User: The target is a rhodanese-related sulfurtransferase from Actinomycetes, and the binder is a nanobody.

Target sequence: MAVDTAWGEIQGLEAAPGVRTVGELELIELVGQGAALIDCRTAGSFGGRTIPDSVLLPHDQVLERRSELNPGRLSILFCNGPQCPQSPDAIRQLLEVGYSADALAYYRGGMHDWVTLAMPTGPRED

Starting nanobody: EVQLVESGGGVVQPGGSLRLSCAASGFTFIPFAMYWYRQAAGIERELIASITLIGRTNYVDSVKGRFTISRDNSENTMYLQMNSLRAEDTGLYYCAAEDYLYKFLKRPDPRVYWGQGTLVTVSS

What is the site like?

Model: It centres on a target helix bearing hydrophobic Leu25, Ile28 and Val31 alongside acidic Glu26 and Glu29, with Trp114 and loop residues such as Pro52 and Pro120 nearby. Numbering runs sequentially along each chain, following no antibody scheme. All structures and outcomes here are computed, not measured.

User: In the binder's CDR2, Thr52 rests against target Glu29, and Leu53 against target Leu25 and Ile28. Do T52R and L53F push affinity up or down?

Model: Down, by prediction, so the starting design stays. No reliable pose emerges, though the larger side chains may crowd the helix.

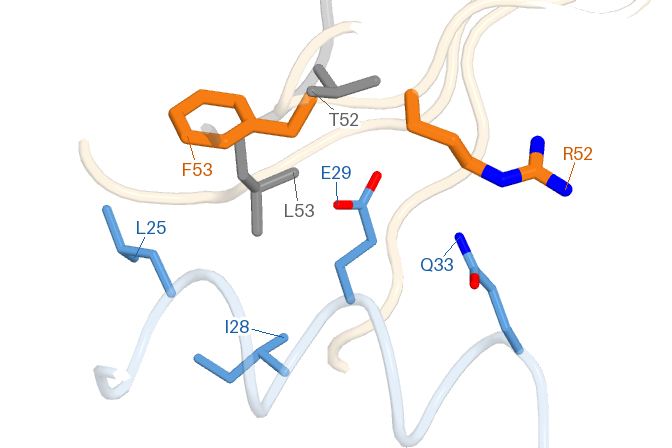
T52R and L53F near target Leu25, Ile28 and Glu29, with old side chains gray, new ones orange and target residues blue. Dashes in these pictures mark polar contacts in a single prediction; some don't hold up in repeat predictions, and the text doesn't count them.

User: Binder Thr52 and CDR3's Tyr100 both lie against target Glu29. Summarise the consequence of T52S with Y100A.

Model: Enhanced predicted binding, making this the best design so far. Ser52 hydrogen-bonds to target Glu29 and Ala100 grazes target Ile28, while binder Phe104 loses target Pro52. The new bond or the reduced bulk could explain the gain.

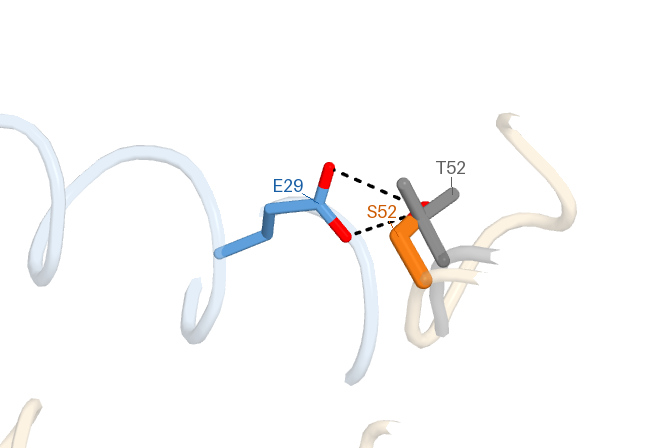
T52S beside target Glu29.

User: In CDR1, Phe29 contacts target Leu25 and Met119, and Pro31 meets target Ile28. Could F29V with P31L give a tighter hold?

Model: Yes, a tighter hold is predicted, and both carry forward. Val29 makes no lasting contact, Leu31 brushes all three target residues, and binder Phe104 regains target Pro52. Such light contacts leave the cause unclear.

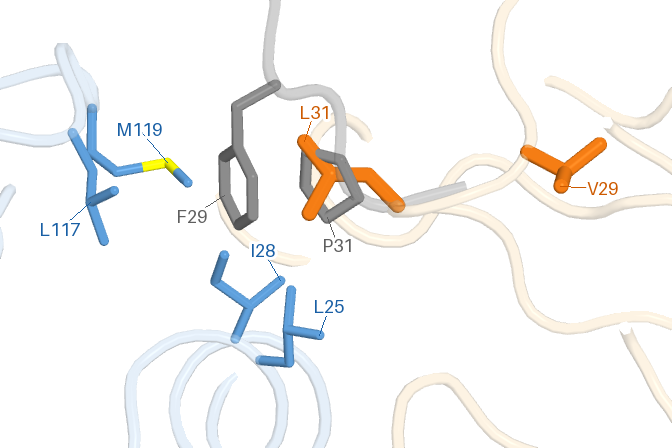
F29V and P31L near target Leu25, Ile28 and Met119.

User: Binder Ser52 hydrogen-bonds to target Glu29, while CDR2's Arg56 forms a salt bridge with target Glu26, near the target's like-charged Arg20. Do S52H and R56Y undermine the best design so far?

Model: Yes, severely, in the prediction. The pose is uncertain, but tyrosine cannot keep the salt bridge, and histidine may be too bulky.

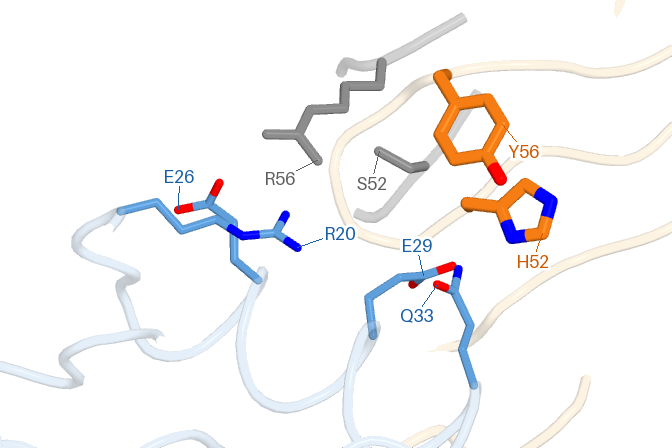
S52H and R56Y near target Arg20, Glu26 and Glu29.

User: CDR3's Phe104 nestles among target Leu27, Ile28, Val31, Leu37, Ile51, Pro52 and Trp114. Its neighbour Leu105 touches target Pro52 and Pro120. Which way do F104N and L105N move affinity?

Model: Far down, by prediction, with no dependable pose. Polar asparagines probably make poor partners for this hydrophobic patch.

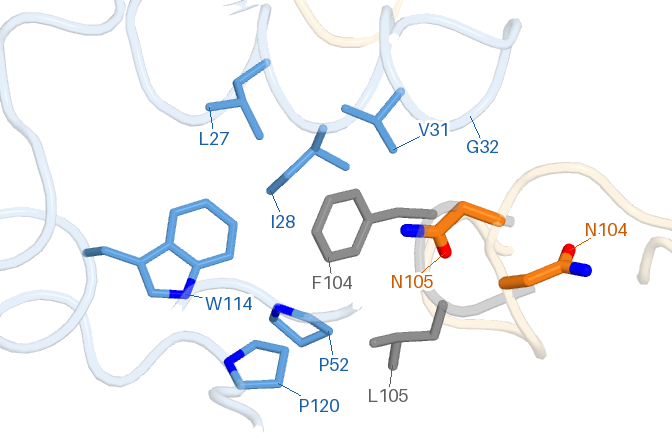
F104N and L105N laid onto the earlier design's pose, near target Ile28, Val31, Pro52, Trp114 and Pro120.

User: Binder Leu31 skims target Leu25, Ile28 and Met119. Binder Leu53 presses on the first two, and its backbone hydrogen-bonds to target Glu29. Summarise the effect of L31Y with L53T.

Model: Greatly reduced predicted binding. Tyr31 packs more fully against the same residues, while Thr53 hydrogen-bonds to target Glu29 but loses the hydrophobic contacts. Binder Ile30 settles on target Leu25, and binder Leu101 trades target Pro120 for Ile28. Losing Leu53's packing may outweigh the gains.

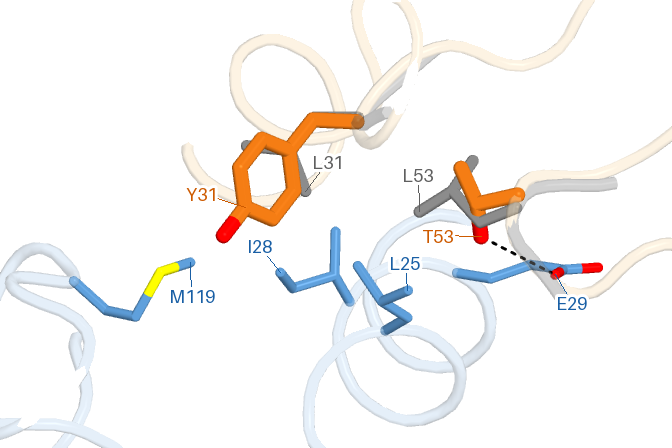
L31Y and L53T near target Leu25, Ile28, Glu29 and Met119.

User: CDR1's Ile30 only grazes target Leu25, while binder Leu53 covers target Leu25 and Ile28. Could I30W with L53Y tighten the hold?

Model: No, the modelled hold is far looser, and the placement is unresolved. Large rings may not fit against the helix.

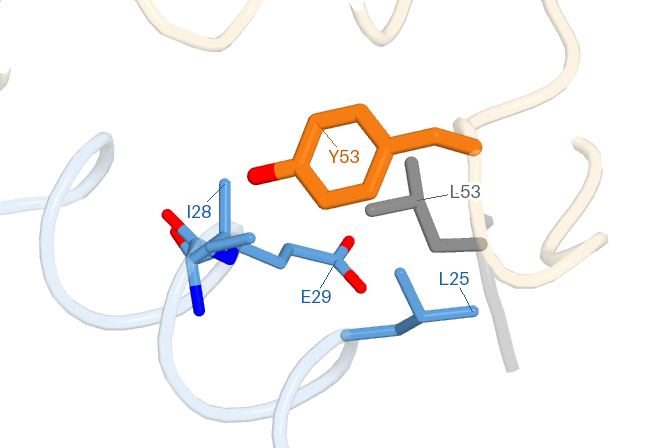
L53Y near target Leu25, Ile28 and Glu29.

User: In CDR3, Lys103 lies against target Gly32, and Leu105 against target Pro52 and Pro120. Do K103E and L105M undermine the interface?

Model: Yes, predicted binding falls sharply. There is no trustworthy pose, but added negative charge may be unwelcome near an acidic helix, and methionine may fit the prolines less well.

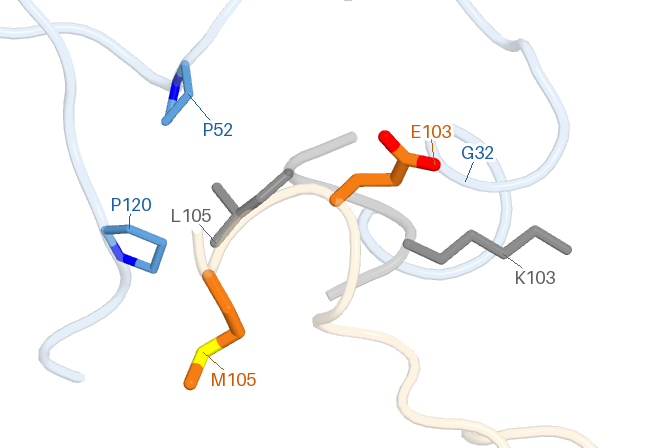
K103E and L105M laid onto the earlier design's pose, near target Gly32, Pro52 and Pro120.

User: With binder Ile30 brushing target Leu25 and binder Leu105 on those prolines, do I30R and L105Y send affinity up or down?

Model: Down, as computed. Arg30 packs against target Leu25 and forms a salt bridge with target Glu24. Binder Ile54 and Arg56 also reach target Glu29, and binder Leu101 reaches target Ile28. However, Tyr105 keeps only target Pro120, and binder Phe104 loses target Leu37, so disturbed CDR3 packing may be the greater cost.

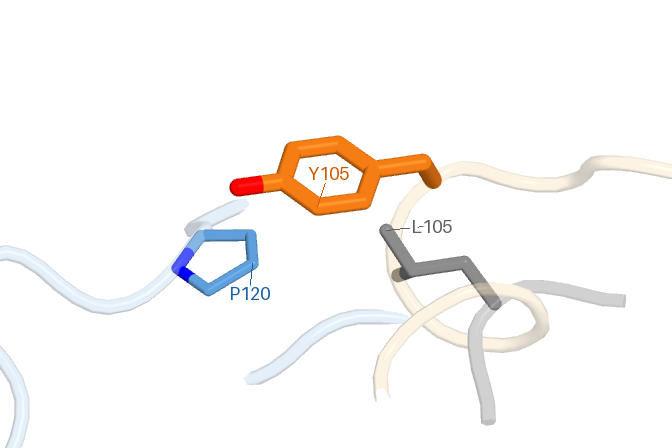
L105Y beside target Pro120, with the old binder laid onto the new pose.

User: CDR2's Ile54 contacts target Leu25 and Glu26, and binder Arg56 pairs with that glutamate. Sum up I54L with R56S.

Model: Reduced binding is expected. Leu54 keeps the same partners, but Ser56 has no stable contact, and binder Phe104 loses target Pro52. The missing salt bridge is a plausible cause.

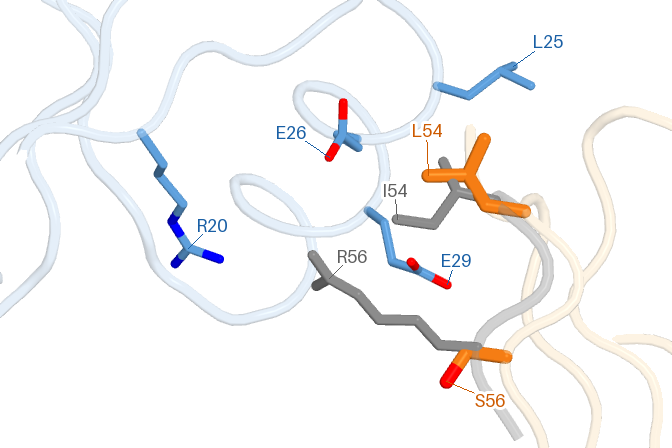
I54L and R56S near target Arg20, Leu25 and Glu26.

User: In CDR3, Lys106 lightly touches target Val31 and Asp53, and Pro110 has no regular partner. Could K106R with P110E strengthen the hold?

Model: No, the predicted hold is much looser. Neither new residue steadily engages the target. Binder Leu105 loses target Pro52, while binder Leu101, Lys103 and Phe104 gain contacts. These shifts don't explain the drop, though removing proline might alter the loop's shape.

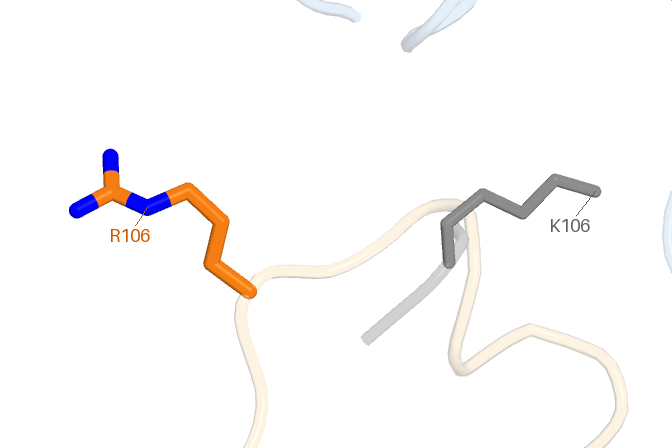
K106R with the old binder laid onto the new pose, and no target residue close enough to draw.

User: Binder Arg56 pairs with target Glu26, and CDR3's Leu101 rests on target Pro120. Do R56N and L101W undermine the best design so far?

Model: Yes, heavily, by prediction, and no clear pose remains. Asparagine removes the charge, and tryptophan may be too large for the space.

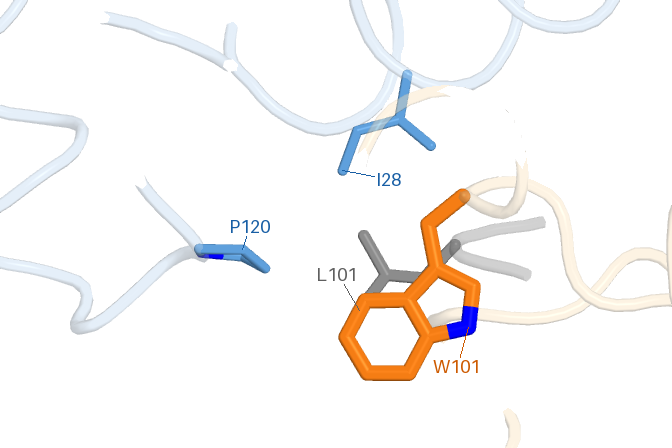
L101W near target Ile28 and Pro120.

User: Binder Ile54 lies on target Leu25 and Glu26, and binder Phe104 fills the hydrophobic patch. Do I54T and F104L raise or lower affinity?

Model: They lower predicted affinity a great deal. Thr54 keeps its partners and adds hydrogen bonds to target Glu29, and binder Leu101 gains target Ile28. Leu104, though, reaches only target Val31 and Trp114, which suggests leucine is too small to replace the ring.

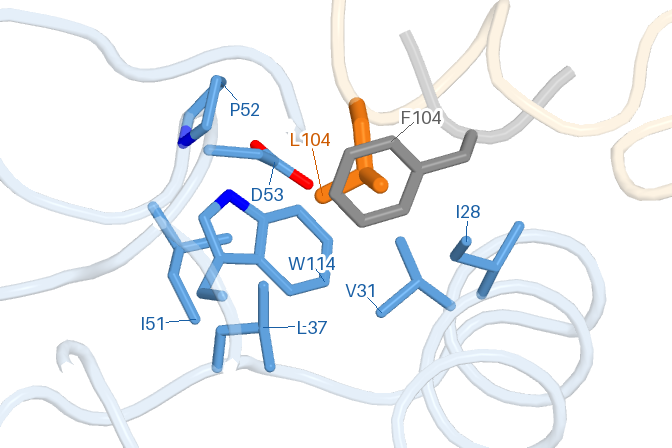
F104L among target Ile28, Val31, Leu37, Ile51, Pro52 and Trp114.

User: Binder Val29 has no lasting contact, and binder Ser52 hydrogen-bonds to target Glu29. Summarise the consequence of V29F with S52G.

Model: Enhanced predicted binding, so this becomes the best design so far. Phe29 has no steady partner either, Gly52 just brushes target Glu29, and binder Leu101 gains target Ile28. Serine's hydrogen bond appears dispensable, and glycine may let CDR2 settle closer.

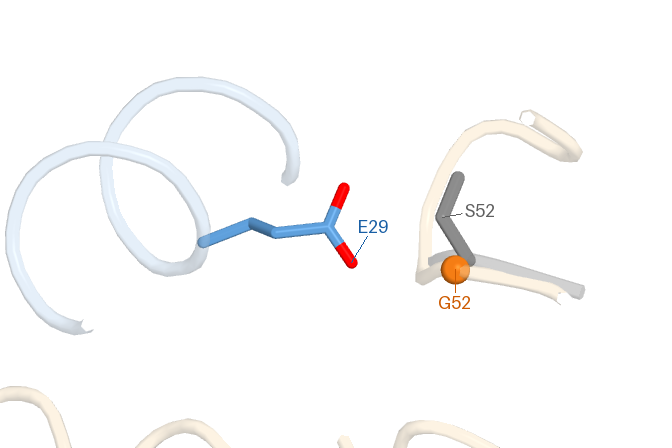
S52G beside target Glu29.

User: Binder Gly52 and Ala100 make only glancing contact, with target Glu29 and Ile28 respectively. Do G52S and A100G undermine that design?

Model: Yes, modelled binding is far weaker. Ser52 restores the hydrogen bond to target Glu29, and Gly100 still grazes target Ile28. The contacts don't account for the loss, but serine's extra bulk or a more flexible CDR3 might.

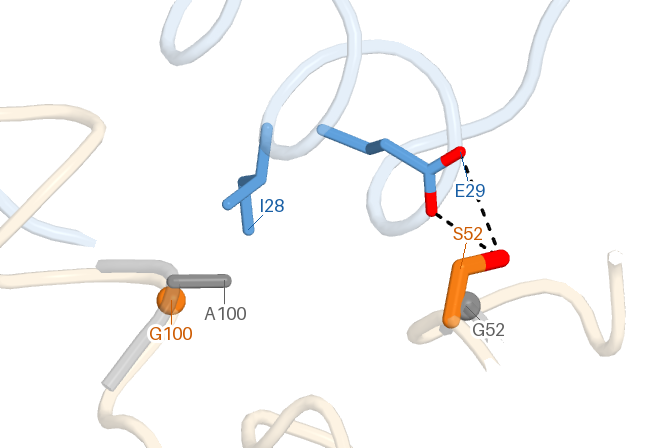
G52S and A100G near target Ile28 and Glu29.

User: Which design is best overall?

Model: The one from V29F with S52G, which is predicted to bind far better than the start. With Phe29 restored, its net substitutions are P31L, T52G and Y100A.

Final nanobody: EVQLVESGGGVVQPGGSLRLSCAASGFTFILFAMYWYRQAAGIERELIASIGLIGRTNYVDSVKGRFTISRDNSENTMYLQMNSLRAEDTGLYYCAAEDALYKFLKRPDPRVYWGQGTLVTVSS

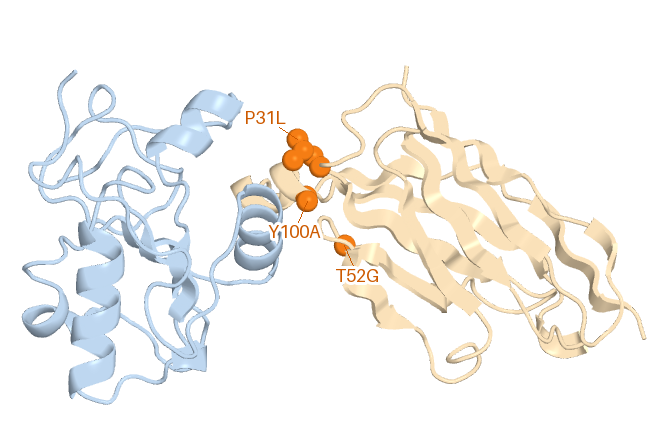
The final complex, with the target pale blue, the binder pale orange and side chains that differ from the start as orange spheres.

User: What does this target want from a binder?

Model: Substitutions come in pairs here, so each position's preference is an inference. In CDR3, the predictions favor phenylalanine at 104 in the hydrophobic patch, leucines at 101 and 105 against target Pro120, and lysine at 103 beside target Gly32. In CDR2, they favor aliphatic side chains at 53 and 54 over target Leu25, and arginine at 56 facing target Glu26. Small residues suit binder positions 52 and 100, with glycine and alanine respectively faring best.

They disfavor bulk at binder position 52, rings or threonine at 53, losing the positive charge at 56 or 103, and smaller or polar residues at 104. Extra hydrogen bonds and salt bridges do not appear to repay lost hydrophobic packing.